# Design review: a minibinder against a Chryseobacterium DUF7674 protein

The target is a DUF7674 domain-containing protein from Chryseobacterium.

Target sequence: MEKELILNLFNRIPDFKTKFDLDDDDPLFIVFGGLGTYIEELHNSKYKIVKYNIKSATIKNDQDILNIIFNYLSEIFNNDDQEIHNLINVSVWEVIPTLKHGYVIAKDFMSDLMYSEFLKNYPYENHKNDWDNENYYSEEELRRIFEPDSADL

Starting binder sequence: MRMIRVLLPRIPRMARRLARMGGDPEQREKLLQGFELFADAFAYFAERRRRKERRRRRRRRRRD

Computed backbone of the complex, before any changes:
């Protein structure tokens, strides 16, 4: 049930509800939209992004919060509910290609199942120039994104 | 309103993606669903605001 998913998310990330002015009875697509933007803010904090000469706000524990978010999404993704998978795709994942280091975030924080589905919907070659983003991936980052593990752990 | 500012940029981005897509009908349909959801968010937040104002007015209404 959508309400149970929303309340679970608010419990895992206590500041998220207030930060985005969300209500318990908001629809899931609204709440997931906020979650997508929170991933953007966490990315911008982690990589110290500057836009329009304004440094992004620093969010304490940004990497830990990213882990919590992607663990939550992984648990939902394991339920094999195609409608929930599609909602995550259009409300959450759609932000990621617009981020300067978005594909690195996806590679580093998504489960293998989620990353595979993410790349099906947002192939790097089709989205590397999405309008909100100047993708400046280093050569090492490009290798990490696309070479699944010839370099082993 | 925070969420309106959060969601509003998604509309033109999704529209641009739809205009750029070649021909995968399933991917196009998923993007159309997303576009429609975010386009409706403005009406949703207008109604949510009205519900909150009605509740506040009932609590603040004092017998004159």
């Amino acid at each position: 049930m959508e309400k149970e998913l929303i309340l679970n998310l608010f419990n895992r990330i206590p500041d998220f509800k207030t930060k985005f002015d969300l209500d318990d009875d908001d629809p899931l697509f609204i709440v997931f939209g906020g979650l997508g933007t929170y991933i953007e803010e966490l990315h911008n904090s982690k990589y110290k992004i500057v836009k329009y000469n304004i440094k992004s706000a620093t969010i304490k524990n940004d990497q830990d919060i990213l882990n919590i978010i992607f663990n939550y999404l992984s648990e939902i993704f394991n339920n094999d509910d195609q409608e929930i998978h599609n909602l995550i795709n259009v409300s959450v994942w759609e932000v990621i290609p617009t981020l300067k280091h978005g594909y690195v975030i996806a590679k580093d924080f998504m489960s293998d199942l989620m990353y595979s589905e993410f790349l099906k919907n947002y192939p790097y070659e089709n989205h590397k120039n999405d309008w909100d983003n100047e993708n400046y991936y280093s050569e090492e980052e490009l290798r990490r994104i696309f070479e699944p593990d010839s370099a082993d752990l | 309103m925070r969420m309106i500012r959060v969601l509003l940029p998604r509309i033109p981005r999704m529209a641009r993606r739809l205009a750029r897509m070649g021909g995968d009908p399933e991917q196009r349909e998923k993007l159309l669903q997303g576009f429609e959801l975010f386009a409706d968010a403005f009406a949703y937040f207008a109604e949510r605001r009205r519900r909150k104002e009605r509740r506040r007015r009932r609590r603040r209404r004092r017998r004159d």

All structures here are computed, so every effect on binding is a prediction rather than a measurement.

## Helix 1 and the target surface around Gly33

The variant Val6Leu/Gly34Met comes out behind the starting design, the initial reference, in the prediction. In the reference, binder Val6 on helix 1 rests against target Phe20 and Thr37, while binder Gly34 on helix 2 just grazes target Val90. The variant cannot be placed reliably on the target. Both substitutions add bulk, so crowding is plausible, but neither can be blamed alone.

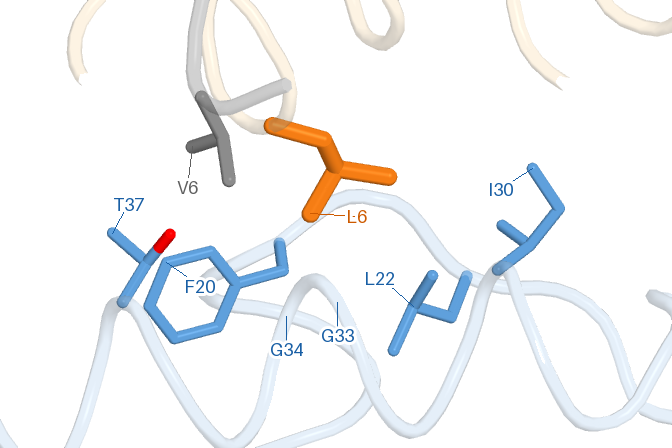
Val6Leu near target Phe20 and Thr37, with the old side chain in gray, the new one in orange and target residues in blue. The close-ups each come from a single predicted structure, whose polar contacts are dashed; the text goes by what most predictions agree on, which may be fewer bonds.

Met3Leu also falls behind the reference. Binder Met3, early in helix 1, lies across a hydrophobic patch formed by target Phe20, Leu22, Ile30 and Gly34. With leucine there is no dependable pose to inspect. Since leucine is hydrophobic too, the likely issue is shape: the flexible, unbranched methionine may follow this surface in a way that a branched chain cannot.

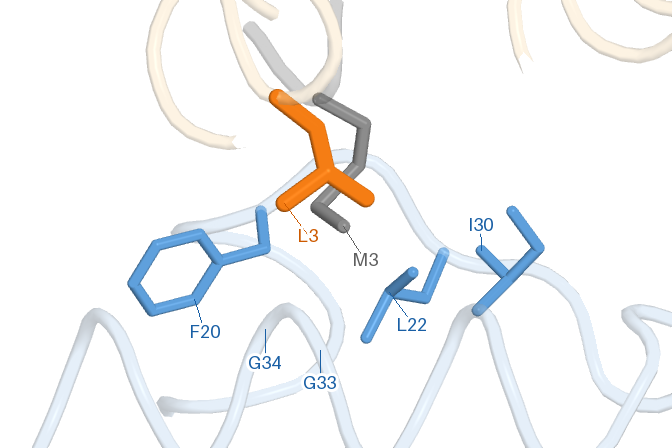
Met3Leu beside target Phe20, Leu22, Ile30 and Gly34.

With Arg10Gln, the prediction puts the design far behind. Binder Arg10, midway along helix 1, forms a salt bridge with target Glu94 and hydrogen bonds to target Thr37 and the backbone of Gly33 and Ser91. Glutamine can donate hydrogen bonds, but it is shorter and uncharged. The variant's placement is uncertain, and the loss of reach, charge or both is a reasonable explanation.

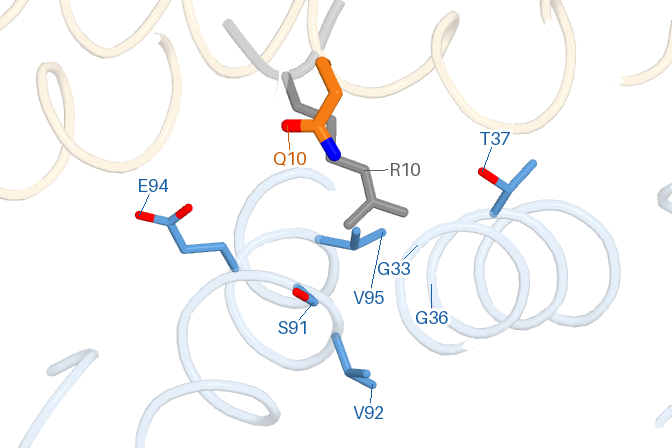
Arg10Gln among target Gly33, Thr37, Ser91 and Glu94.

Leu7Arg/Lys30Pro comes out far behind as well. In the reference, binder Leu7 covers target Gly33, and binder Lys30 on helix 2 leans on target Asn86. No convincing complex emerges for the variant. Arginine may bring a charge into a snug nonpolar contact, and proline, which lacks a backbone amide hydrogen, may distort helix 2. Either could account for the result.

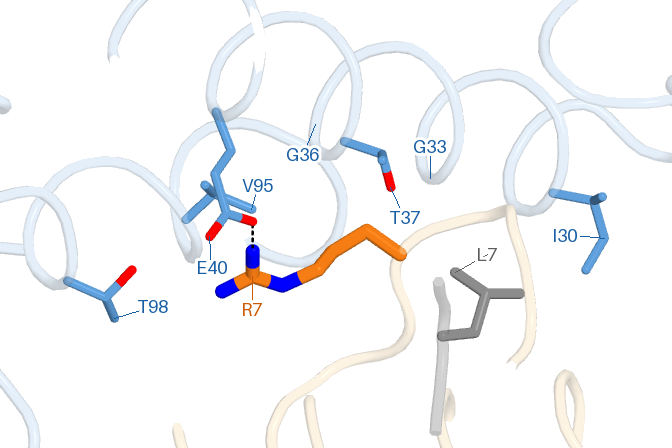
Leu7Arg near target Ile30, Gly33 and Thr37.

The pair Arg10Tyr/Arg13Glu lands far behind the reference. Both binder arginines form salt bridges with target Glu94, and Arg13 also touches target Thr98. Tyrosine removes one positive charge, and glutamate reverses the other. The new contacts cannot be read with confidence, but attraction to Glu94 probably gives way to repulsion. The starting design remains the reference.

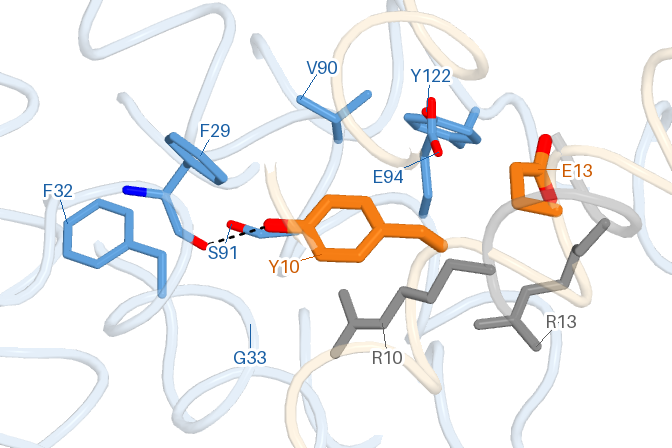
Arg10Tyr/Arg13Glu with target Gly33, Ser91, Glu94 and Tyr122.

## The interface edges near target Asp130 and Asp26

Arg20Met comes out about level with the reference. Binder Arg20, late in helix 1, pairs with target Asp130 and hydrogen bonds to the backbone of target Asn126, whereas methionine makes no lasting contact. This salt bridge appears dispensable, perhaps because binder Arg17 also reaches Asp130. The substitution is not carried forward.

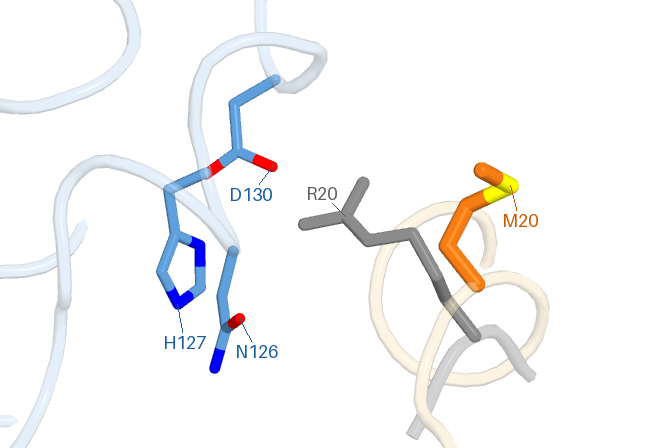
Arg20Met beside target Asn126, His127 and Asp130.

Met1Ser/Phe45Trp moves ahead in the prediction and becomes the reference. On helix 2, binder Phe45 touches target Ile30; tryptophan keeps that contact, extends to target Pro27 and hydrogen bonds to target Asp26. Binder residue 1 only brushes target Asp21 in either form. The pose shifts, bringing binder Leu7 onto target Ile30 and binder Leu31 onto target Asn121, while some helix 1 packing is lost, including that of Val6 with target Phe20. A larger ring bearing an NH donor seems well suited to this partly nonpolar, partly acidic spot, although its effect is not separated from that of Met1Ser.

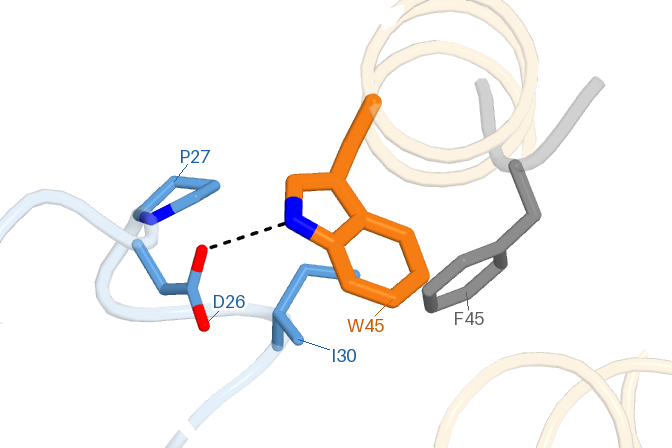
Phe45Trp near target Asp26, Pro27 and Ile30, with the old binder laid onto the new pose.

## Along helix 1, with partners on helix 2

Leu7Val/Arg49Tyr comes out far behind the new reference. Binder Leu7 now spans target Ile30 and Gly33, and binder Arg49 on helix 2 forms salt bridges with target Asp23 and Asp26. The variant has no well-defined pose. Valine is shorter than leucine and less favorable in a helix, while tyrosine cannot replace the charge, so both sites may suffer.

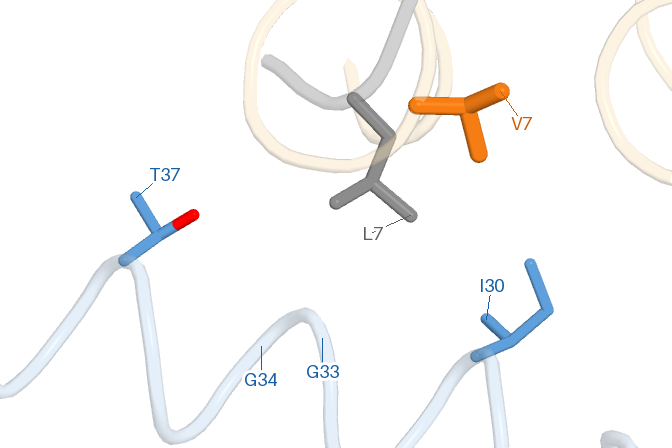
Leu7Val with target Ile30, Gly33, Gly34 and Thr37.

For Arg2Gln/Phe38Ile, the predicted result is again far behind. Binder Arg2 pairs with target Glu41, lies against target Phe20 and hydrogen bonds to the backbone of target Lys19, despite that lysine's like charge. Binder Phe38 on helix 2 contacts target Phe29 and Ser91. Without a trustworthy placement, the cause can only be inferred: the variant gives up a positive charge and an aromatic ring together.

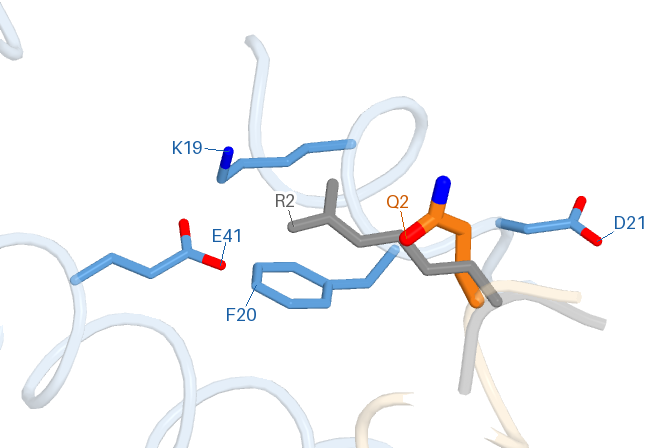
Arg2Gln beside target Lys19, Phe20 and Glu41.

Arg13Met/Arg17Gln finishes behind by a wide margin. Both binder arginines, a helical turn apart, form salt bridges with target Glu94. Arg17 also hydrogen bonds to that residue's backbone, pairs with target Asp130 and touches target His127. The modelled variant does not settle convincingly on the target, plausibly because neutral side chains leave this acidic area with too few partners.

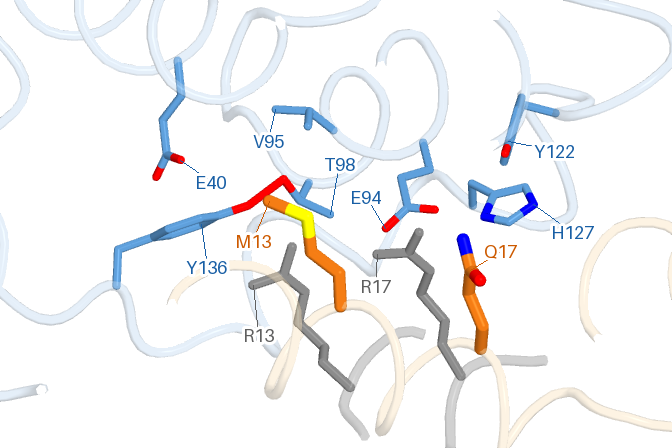
Arg13Met/Arg17Gln near target Glu94, Thr98 and His127.

Val6Ala comes out ahead and is carried into the reference. Binder residue 6 touches target Thr37 both before and after, so the differences lie elsewhere. Binder Arg10 gains packing with target Val95 but loses its hydrogen bond to Thr37. Binder Ala41 trades target Phe29 for Ile30, binder Trp45 settles against target Asp26, and binder Phe35 leaves target Val90. Alanine's small size and helix preference may help the binder seat itself, which would agree with the earlier setback involving leucine here.

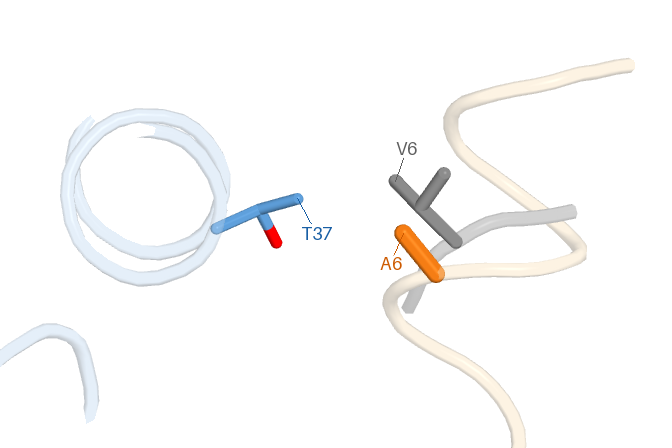
Val6Ala next to target Thr37.

The prediction places Met3Asp/Arg49Asn far behind. In the reference, binder Met3 covers target Phe20 and Gly34, while binder Arg49 pairs with target Asp21 and Asp26 and hydrogen bonds to the Asp21 backbone. The variant's contacts are unresolved. Aspartate would be costly to bury on a hydrophobic patch, and asparagine offers the acidic loop no countercharge.

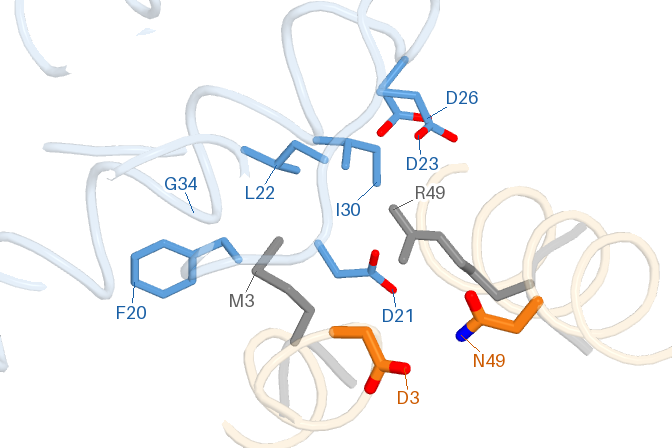
Met3Asp/Arg49Asn with target Phe20, Asp21, Asp26 and Gly34.

Arg2Lys is roughly even with the reference and is not kept. The binder's lysine preserves the salt bridge to target Glu41 and the packing against target Phe20. It stays near the like charge of target Lys19 but loses the backbone hydrogen bond there. This suggests that a long, positive side chain suffices and that the hydrogen bond adds little.

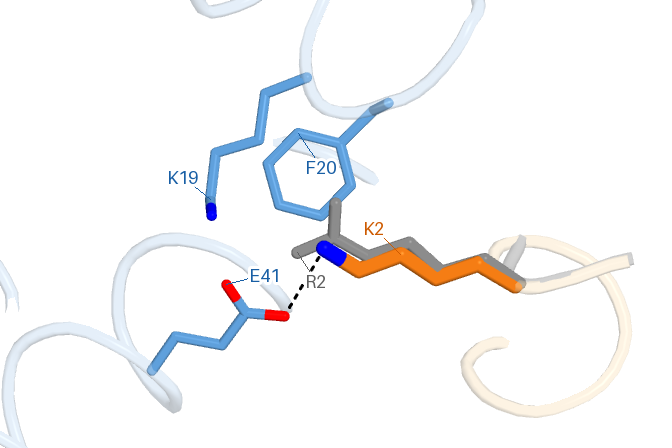
Arg2Lys beside target Lys19, Phe20 and Glu41.

## Helix 2 and the target surface around Phe29 and Ile30

Leu37Lys/Ala39Val comes out ahead in the prediction, and both substitutions join the reference. Binder Leu37 lies against target Phe29; lysine retains that contact and adds a salt bridge to target Glu83. Elsewhere, binder Arg17, Gln27 and Lys30 gain packing with target Tyr122, Asn121 and Gln82, respectively. Lysine's hydrocarbon stem and charged tip appear to suit an aromatic ring with an acid nearby. Binder residue 39 has no persistent target contact in either form, though an indirect contribution from valine cannot be excluded.

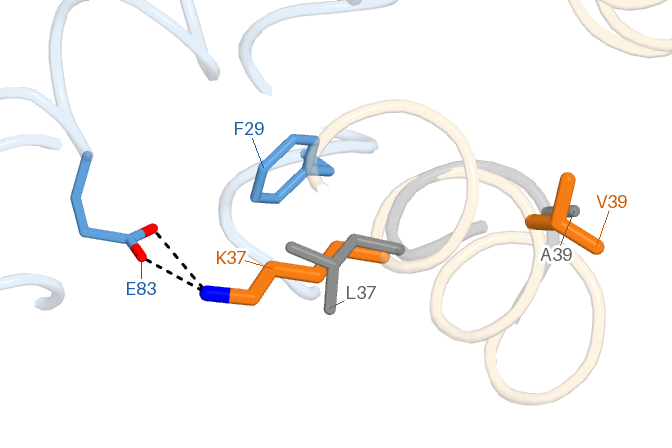
Leu37Lys/Ala39Val with target Phe29 and Glu83.

Leu7Ser/Arg49Ser falls behind this reference. Binder Leu7 gives up its packing with target Ile30 and Gly33, and binder Arg49 its salt bridges to target Asp21 and Asp26; neither serine holds a contact. Binder Met3 spreads onto target Leu22 and Ile30, and binder Arg48 hydrogen bonds to the backbone of target Asp25, but these gains apparently do not compensate.

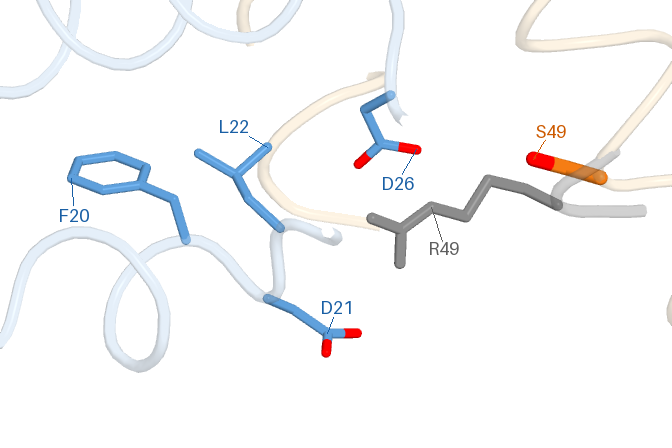
Arg49Ser near target Asp21, Leu22 and Asp26.

Arg20Asn/Lys30Leu leaves the prediction essentially unchanged, so the reference stands. At binder position 20, the salt bridge to target Asp130 again disappears without evident cost. Binder Leu30 touches target Gln82 just as lysine does, and the hydrogen bond to target Asn86 survives, as it comes from the binder's backbone. Neither position seems to need its charge.

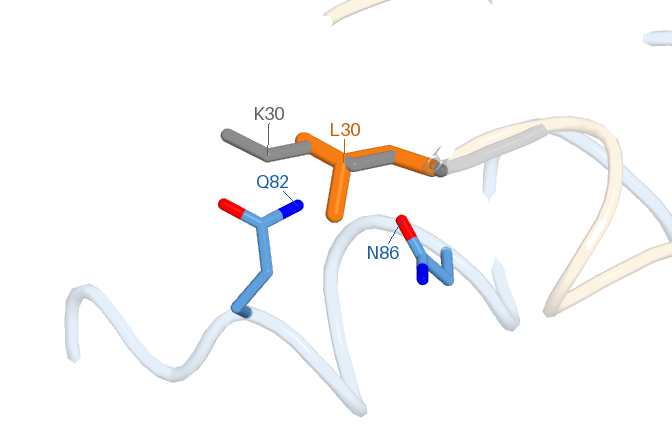
Lys30Leu beside target Gln82 and Asn86.

Leu7Met/Phe42Arg comes out far behind. In the reference, binder Leu7 and Phe42 converge on target Ile30 from different helices. Methionine only skims target Gly33, and arginine finds no stable partner. Binder Phe38 also loses target Phe29, and binder Leu31 loses target Asn121. Although a few other contacts appear, the likeliest reading is that the hydrophobic cluster has loosened, with each substitution's share unknown.

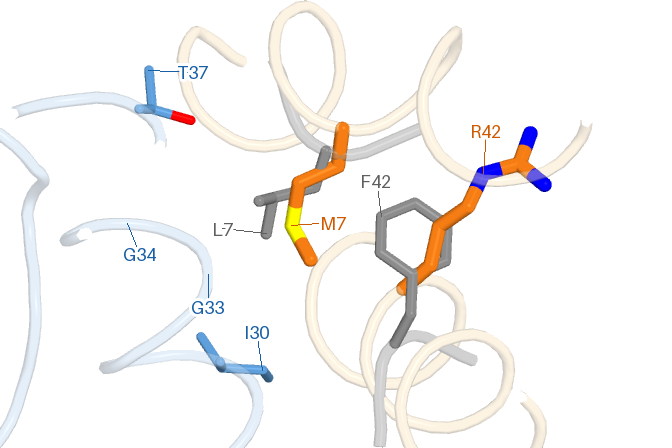
Leu7Met/Phe42Arg around target Ile30 and Gly33.

## Around target Glu94

Arg10Lys ends about level with the reference and is not adopted. The binder's lysine keeps the salt bridge to target Glu94, the packing against target Gly33 and the hydrogen bond to the backbone of target Ser91. It lacks the hydrogen bonds that arginine makes to target Gly33 and Thr37 in this reference. Set beside Arg10Gln, this suggests that positive charge on a long side chain matters more than the full hydrogen bond network.

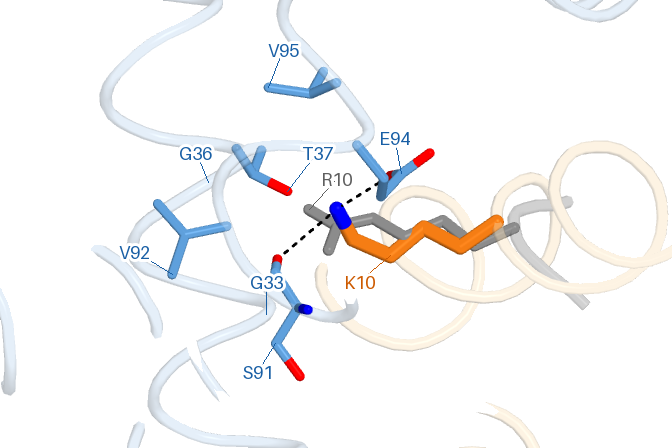
Arg10Lys among target Gly33, Thr37, Ser91 and Glu94.

With Arg13Asn/Lys37Met, the design comes out behind. Binder Arg13 pairs with target Glu94 and touches target Thr98, whereas asparagine scarcely reaches Glu94. Binder Met37 still lies against target Phe29 but cannot pair with target Glu83. The lost salt bridges are the probable cause, though the variant does not show which matters more.

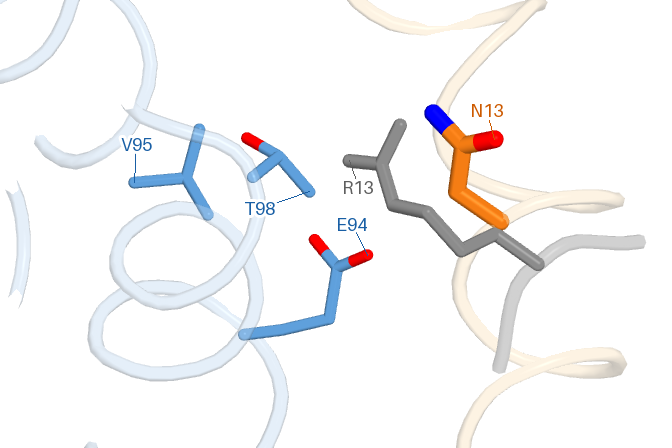
Arg13Asn near target Glu94, Val95 and Thr98.

## The interface as a whole

The best design overall carries Met1Ser/Val6Ala/Leu37Lys/Ala39Val/Phe45Trp. It comes out far ahead of the starting design in the prediction, and its interface is modelled with confidence.

Final binder sequence: SRMIRALLPRIPRMARRLARMGGDPEQREKLLQGFEKFVDAFAYWAERRRRKERRRRRRRRRRD

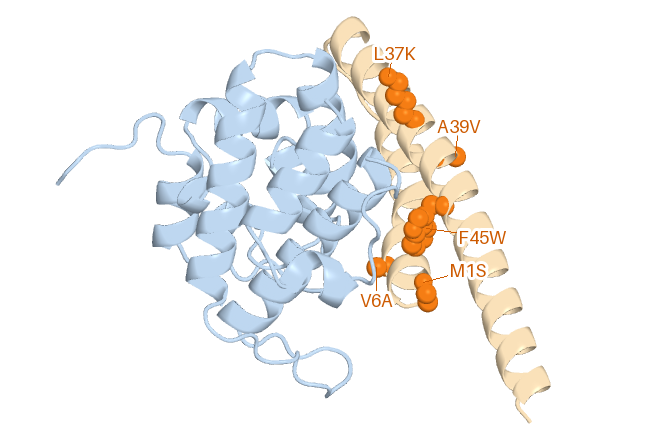
The whole final complex, with the target in pale blue, the binder in pale orange and side chains that differ from the start as orange spheres.

The predictions favor a binder with a closely fitted hydrophobic center. Binder Met3 covers target Phe20 and Gly34, binder Leu7, Phe42 and Trp45 surround target Ile30, and binder Phe38 meets target Phe29 and Val90. Methionine is preferred to leucine at binder position 3, and alanine to valine at position 6. Support for the other residues in this center comes from paired substitutions.

Around that center, the predictions favor long, positive side chains facing the target's acids: binder position 2 toward Glu41, positions 10, 13 and 17 toward Glu94, position 37 toward Glu83, and position 49 toward Asp21 and Asp26. The evidence is cleanest at position 10, and lysine can stand in for arginine both there and at position 2. Binder positions 20 and 30 tolerate neutral replacements. The changes to avoid, on these predictions, are neutralizing or reversing the charges facing target Glu94, putting charge into the hydrophobic center and, more tentatively, replacing binder Leu7, enlarging position 6 or placing proline within helix 2.